The target is the plasmid stabilization protein from Mesorhizobium: MSYRVFFSRSAEEDFLSIIDFIAADNPARAFSFVDDLQRRVVELLAAFPKSGRSYGSFRYTVFGNYVVAYDIDETSKAVYVLLVSEGHRLWREVLDGRT

Our starting binder is a nanobody, numbered sequentially along its chain: QVKLEESGGGLVQAGGSLRLSCAASGSISSISLMGWFRQAPGKEREFVADIYLLISFTYYADSVKGRFTIYRDNYKNTVYLQMNSLKPEDTAVYYCNAGDPDRRREYWGQGTQVTVSS

Predicted complex (target, then binder):
Amino acid sequence: MSYRVFFSRSAEEDFLSIIDFIAADNPARAFSFVDDLQRRVVELLAAFPKSGRSYGSFRYTVFGNYVVAYDIDETSKAVYVLLVSEGHRLWREVLDGRT
Amino acid sequence: QVKLEESGGGLVQAGGSLRLSCAASGSISSISLMGWFRQAPGKEREFVADIYLLISFTYYADSVKGRFTIYRDNYKNTVYLQMNSLKPEDTAVYYCNAGDPDRRREYWGQGTQVTVSS
Repeated sequence: MSYRVFFSRSAEEDFLSIIDFIAADNPARAFSFVDDLQRRVVELLAAFPKSGRSYGSFRYTVFGNYVVAYDIDETSKAVYVLLVSEGHRLWREVLDGRT
Repeated sequence: QVKLEESGGGLVQAGGSLRLSCAASGSISSISLMGWFRQAPGKEREFVADIYLLISFTYYADSVKGRFTIYRDNYKNTVYLQMNSLKPEDTAVYYCNAGDPDRRREYWGQGTQVTVSS
């Protein structure tokens, strides 16, 4: 594993919002779903951070219905996840407002 | 502005256990990730374990999965690495790391030596 994956405060808040949304119907499944999503994100981006599609200076990749947007700091070998959003939402506008 | 102090290293026989501690102090309110790396002589530093502090997620290198456990004391701003079933291959200097992703800063401890004899 050559890159370390960080989640910005905003990206962590995105995960908490996903938990809240799912937990309205199924509290136990909310935590397991987000835990699995986090694991898949970390595993992919730590190994293959350049596999995502380009969006300006950012990259994004899709996990099921979710878009994960990030950038790469090659100097520190770090990936910074900046947004986790459902793919049909205006996530590009949200991402642009966070950066 | 962030200080990390490791402790708990030492000499142990193969199959034994050690617990490493990393206490964080200073400007720590924006630290969201803490973890452990290790470096054996003549080798590159390698990832061991991470704990994501807000979302309560842990992640391990394959080589330590099932043997090592990372956990935190929320009250003391301290992260622990419980190392069980130690092997000579685990011999290394172990470094604590903390990340502030919003400021894109990382902090490193001085390291603590772990030596596992056969």

Every structure and outcome here is a model's prediction, plausible but unverified by measurement.

## Candidate 1: position 53

Carrying leucine 53 to tryptophan, the binder probably binds much as the starting design does. Neither side chain at this CDR2 position keeps in contact with the target, which may explain why the extra bulk matters so little. The starting sequence remains our working design.

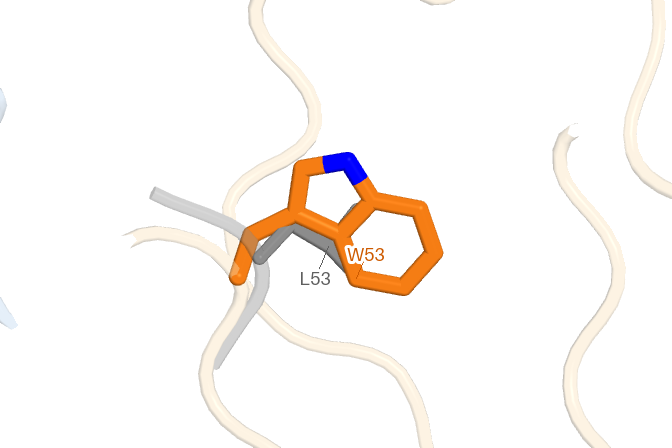
Leucine 53 to tryptophan, old side chain gray and new orange, with no target residue (blue in other close-ups) near enough to draw. Dashes in these pictures mark polar contacts in a single prediction; the text follows the consensus of the predictions, so the two can differ.

## Candidate 2: positions 52 and 106

Following tyrosine 52 to glutamine and glutamate 106 to tyrosine, predicted binding is sharply reduced. In CDR2, Gln52 still touches target Phe7 but loses the hydrogen bond to the target's Val5 backbone. In CDR3, Tyr106 trades a salt bridge with target Arg4 for a hydrogen bond to target Tyr80. Either loss could be responsible, and we keep neither mutation.

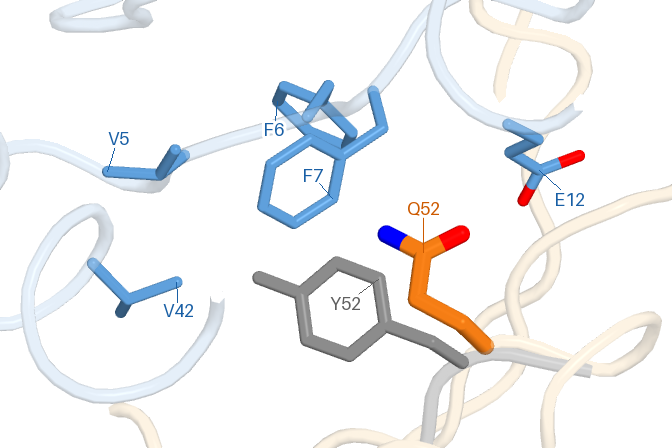
Tyrosine 52 to glutamine, with target Val5, Phe6, Phe7, Glu12 and Val42.

## Candidate 3: position 59

Engineered into the working design, tyrosine 59 to glutamate greatly loosens modelled binding. This CDR2 ring lies against target Val42 and Glu43, whereas glutamate only grazes Val42. We are probably losing a packing surface while bringing a negative charge toward another, so tyrosine stays.

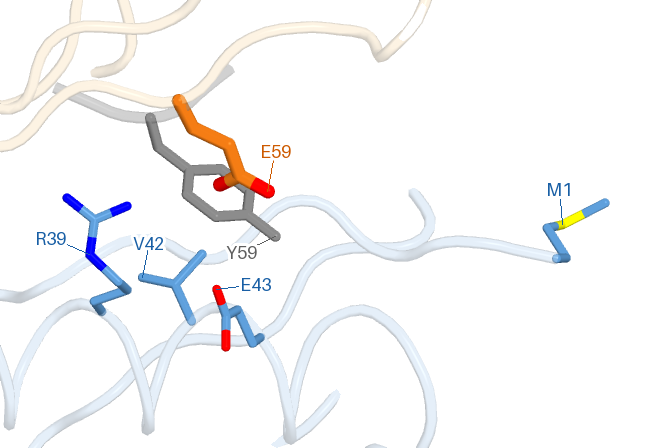
Tyrosine 59 to glutamate, with target Met1, Arg39, Val42 and Glu43.

## Candidate 4: positions 35 and 101

Glycine 35 to asparagine with proline 101 to glycine: essentially no change in predicted binding. Position 35, in CDR1, hardly reaches target Arg4 either way. In CDR3, glycine gives up most of proline's contact with target Phe6, Phe7, Ser8 and Tyr80, and the salt bridge from binder Asp50 to target Arg4 also goes. The contacts don't explain why these losses are tolerated. The working design stands.

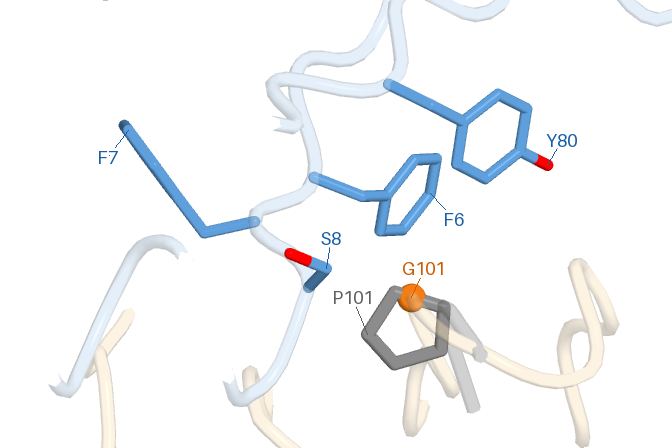
Proline 101 to glycine, with target Phe6, Phe7, Ser8 and Tyr80.

## Candidate 5: positions 33 and 53

Leucine 33 to valine, together with leucine 53 to tryptophan, is predicted to be favorable for binding. The smaller CDR1 side chain keeps target Phe6 and lets go of Arg4, while Trp53 makes no lasting contact. Nearby, binder Tyr52 gains a hydrogen bond to the target's Phe7 backbone, and binder Ile55 moves from target Gln38 to Leu16.

Since Trp53 alone changed little, valine may be letting CDR2 settle differently, though we haven't seen it on its own. Both mutations enter the working design.

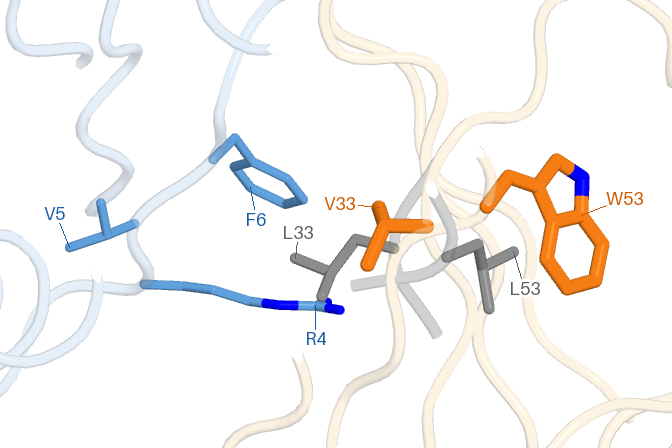
Leucine 33 to valine and leucine 53 to tryptophan, with target Arg4, Val5 and Phe6.

## Candidate 6: position 104

With arginine 104 to leucine in place, we expect the binder to bind far worse. This CDR3 arginine forms a salt bridge with target Asp71 and leans on target Tyr80. Leucine cannot supply that charge, which is a likely reason, but the model cannot place this binder reliably, so we have no new contacts to read. We retain arginine.

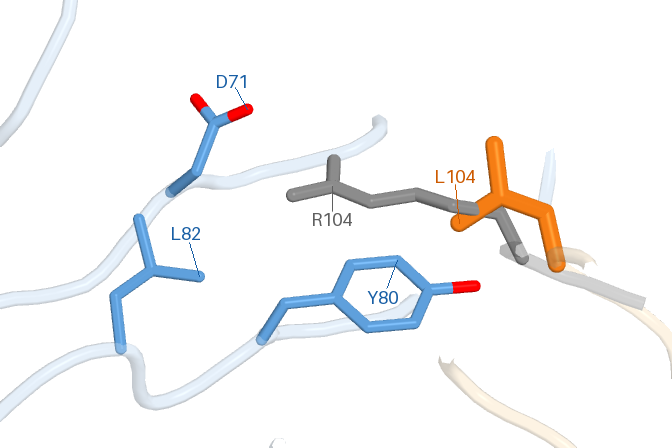
Arginine 104 to leucine, with target Asp71, Tyr80 and Leu82.

## Candidate 7: position 102

Carrying aspartate 102 to proline, the binder is predicted to be weaker than the working design. The CDR3 aspartate hydrogen-bonds to the backbone of target Arg9. Proline has no polar side chain to do that and scarcely meets Arg9; it may also constrain the loop. Binder Tyr52 loses its bond to the target's Phe7 backbone too. Aspartate stays.

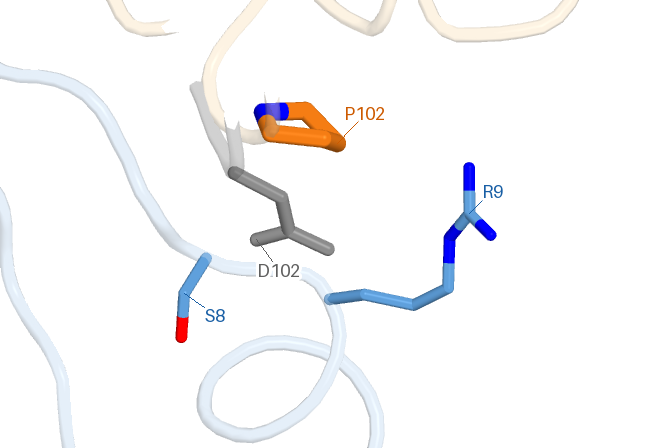
Aspartate 102 to proline, with target Ser8 and Arg9.

## Candidate 8: positions 33 and 52

Following valine 33 to methionine and tyrosine 52 to tryptophan, computed binding falls steeply. Met33 still meets target Phe6 and Trp52 still meets target Phe7, but tyrosine's hydrogen bond to the target backbone is gone. The missing hydroxyl could matter, as could the added bulk at either site. We leave both mutations behind.

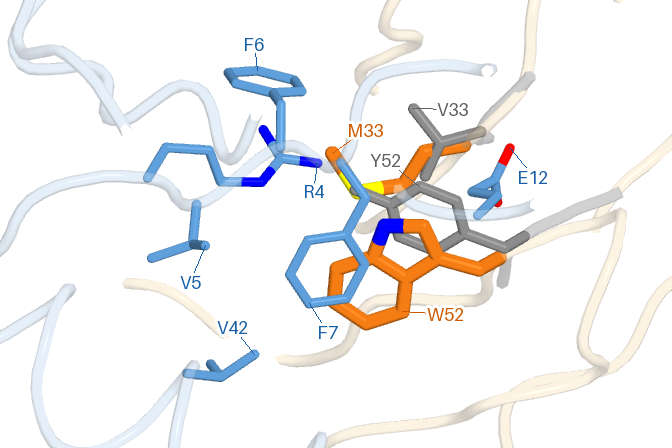
Valine 33 to methionine and tyrosine 52 to tryptophan, with target residues including Val5, Phe6 and Phe7.

## Candidate 9: position 55

Introduced into the working design, isoleucine 55 to threonine tightens predicted binding. The CDR2 isoleucine rests against Glu12, Phe15 and Leu16 on a target helix. Threonine keeps the Phe15 contact, hydrogen-bonds to target Glu12 and Gln38, and bonds to Glu12 through its backbone as well. The backbone of binder Ser29 also gains a bond to target Arg9.

A side chain with both a methyl and a hydroxyl seems to suit this partly polar patch. We carry Thr55 forward.

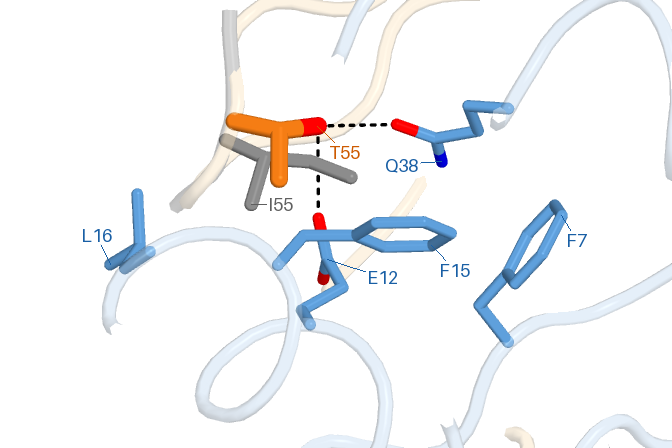
Isoleucine 55 to threonine, with target Phe7, Glu12, Phe15, Leu16 and Gln38.

## Candidate 10: position 54

Leucine 54 to arginine: about the same modelled binding. This CDR2 leucine touches target Glu12 and Leu16. Arginine makes a salt bridge with Glu12, but gives up Leu16 and comes close to the target's positively charged Arg9. The gain and the costs may cancel, and we keep leucine.

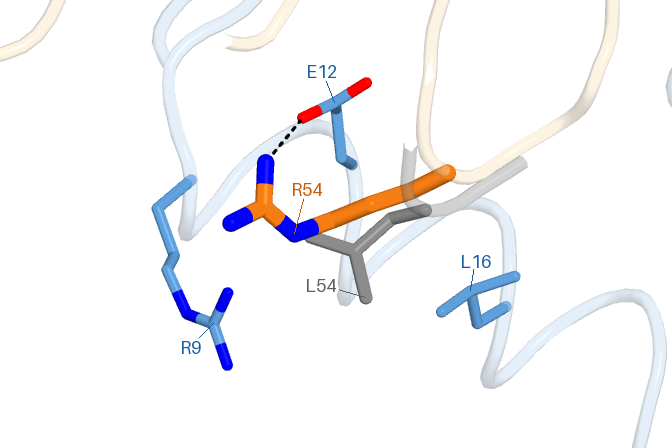
Leucine 54 to arginine, with target Arg9, Glu12 and Leu16.

## Candidate 11: positions 52 and 57

Tyrosine 52 to glutamine, paired with phenylalanine 57 to valine, is unfavorable for predicted binding. Gln52 loses the bond to the target's Val5 backbone and only brushes Phe7. Val57, also in CDR2, retains target Asp35, Gln38 and Arg39 and adds Phe31. The contacts point toward position 52, but valine may also be a poor substitute for a broad ring. Neither is kept.

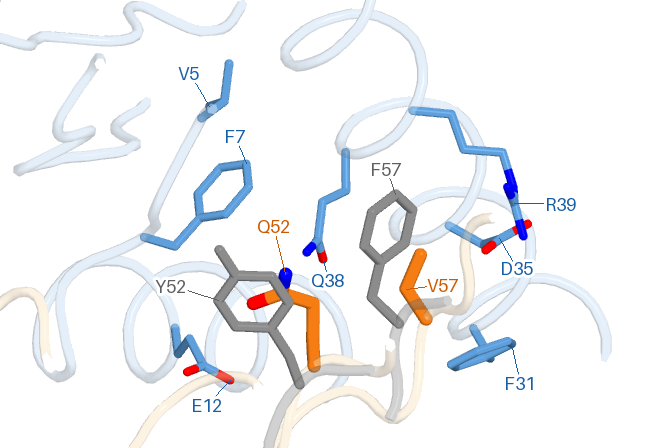
Tyrosine 52 to glutamine and phenylalanine 57 to valine, with target residues including Val5, Phe7, Phe31 and Gln38.

## Candidate 12: positions 52 and 57

With tyrosine 52 to arginine and phenylalanine 57 to asparagine in place, we expect much poorer binding. Arg52 preserves the contacts with target Val5 and Phe7, but puts a positive charge near target Arg4. Asn57 hydrogen-bonds to target Gln38, giving up the ring's packing along that helix. Repulsion and lost packing could both contribute, and the working design is unchanged.

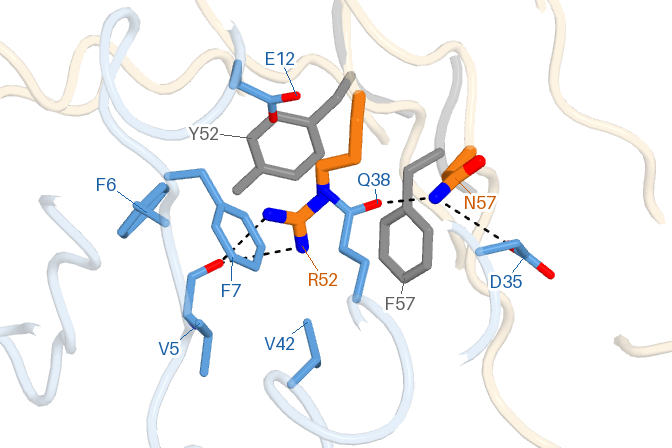
Tyrosine 52 to arginine and phenylalanine 57 to asparagine, with target residues including Val5, Phe7, Asp35 and Gln38.

## Candidate 13: positions 55 and 101

Carrying threonine 55 to isoleucine and proline 101 to aspartate, the binder is computed to be far weaker. Isoleucine touches target Leu16, Ile19 and Gln38 but lacks threonine's hydrogen bonds. Of proline's target partners, Asp101 keeps only Ser8, and neighboring binder Asp102 loses its bond to target Arg9. Undoing Thr55 probably explains part of the drop, and adjacent acids may unsettle CDR3. We discard the pair.

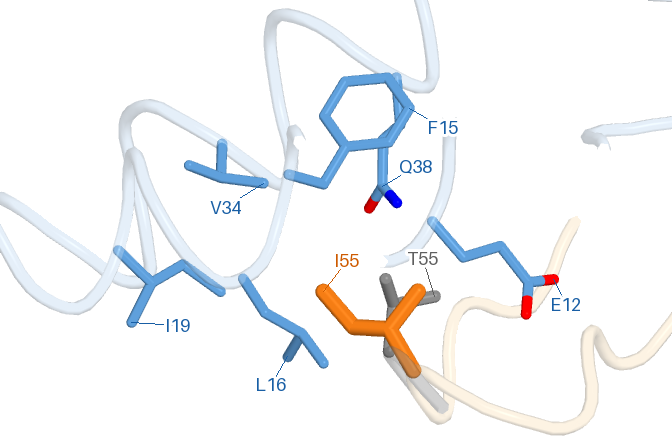
Threonine 55 to isoleucine, with target residues including Glu12, Leu16, Ile19 and Gln38.

## Candidate 14: position 97

Following asparagine 97 to isoleucine, predicted binding is essentially unaltered. This CDR3 position loses its hydrogen bond to target Arg4, and binder Asp50 loses its salt bridge to the same residue. Perhaps the remaining bridge from binder Glu106 is enough for Arg4. We stay with asparagine.

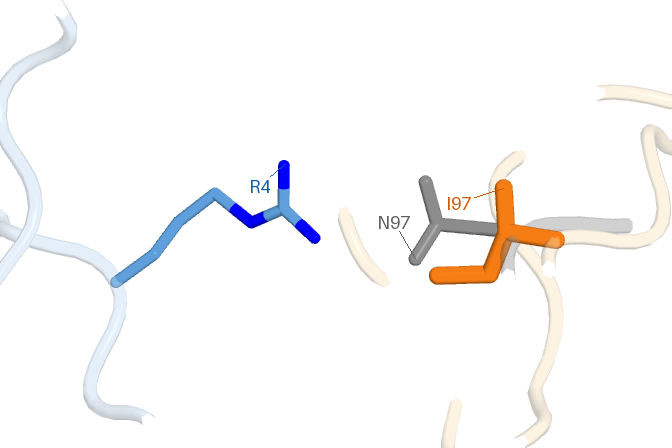
Asparagine 97 to isoleucine, with target Arg4.

## Candidate 15: position 59

Built into the working design, tyrosine 59 to tryptophan preserves modelled binding. The larger ring still covers target Val42 and Glu43 and reaches Arg39, although binder Tyr52 and Thr55 lose their bonds to target Val5 and Gln38, respectively. Set beside the glutamate result, this suggests that an aromatic surface is what counts here. Tyrosine remains.

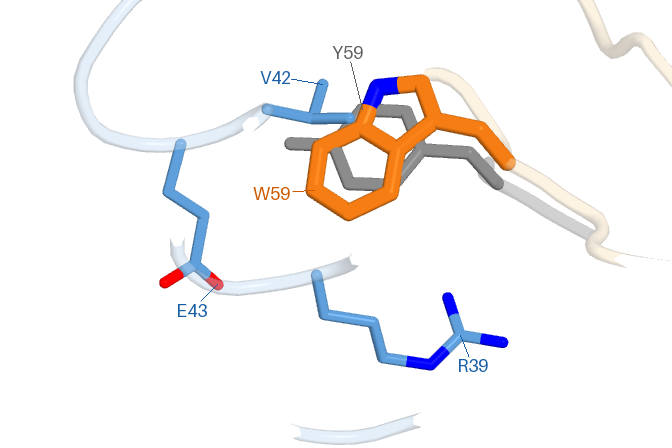
Tyrosine 59 to tryptophan, with target Arg39, Val42 and Glu43.

## Candidate 16: position 57

Phenylalanine 57 to leucine: a much worse binder, by prediction. Leucine holds on to target Gln38 and Arg39 but no longer reaches Asp35, and binder Thr55 slips off target Phe15. Here position 57 changes alone, so we can infer that hydrophobicity isn't enough, and that the ring's reach or flat shape probably matters. We keep phenylalanine.

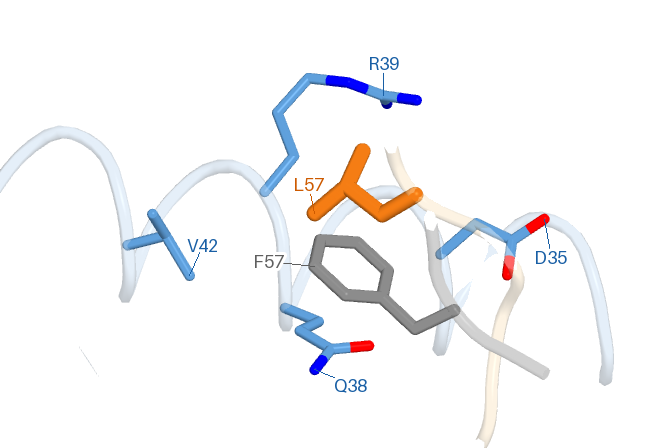
Phenylalanine 57 to leucine, with target Asp35, Gln38, Arg39 and Val42.

## What this target wants

Our best design is candidate 9, which combines leucine 33 to valine, leucine 53 to tryptophan and isoleucine 55 to threonine. It is predicted to bind far better than the start, with a confidently modelled interface.

Here is its sequence: QVKLEESGGGLVQAGGSLRLSCAASGSISSISVMGWFRQAPGKEREFVADIYWLTSFTYYADSVKGRFTIYRDNYKNTVYLQMNSLKPEDTAVYYCNAGDPDRRREYWGQGTQVTVSS

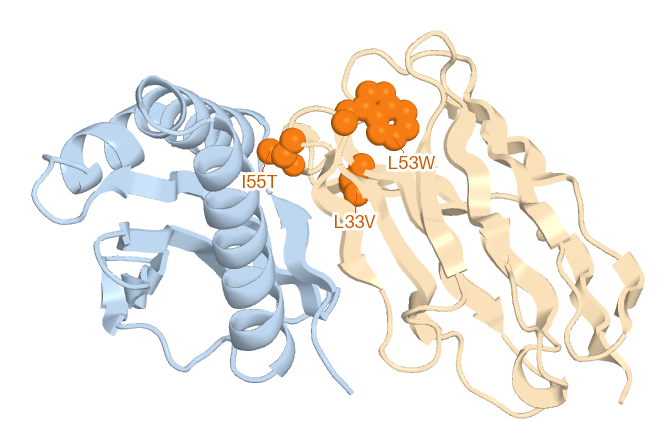
The final complex, target pale blue and binder pale orange, with side chains that differ from the start as orange spheres.

In CDR2, the predictions favor aromatic rings against the target helix that bears Gln38 and Val42: phenylalanine at 57, and tyrosine or tryptophan at 59. They favor a small hydrogen-bonding threonine at 55, between target Glu12 and Gln38. Tyrosine appears to suit 52, where it both packs and bonds to the target backbone, though every replacement came with a second mutation.

In CDR3, they favor a positive Arg104 opposite target Asp71, and a hydrogen-bond acceptor, Asp102, at the target's Arg9 backbone. Binder Glu106 may also be worth keeping opposite target Arg4. In CDR1, compact valine is preferred at 33, at least alongside Trp53. Binder positions 53, 54 and 97 tolerate the mutations we have seen.

So the predictions caution us against removing the CDR2 rings, stripping the polar groups from 102 or 104, and placing like charges near target Arg4 or Glu43.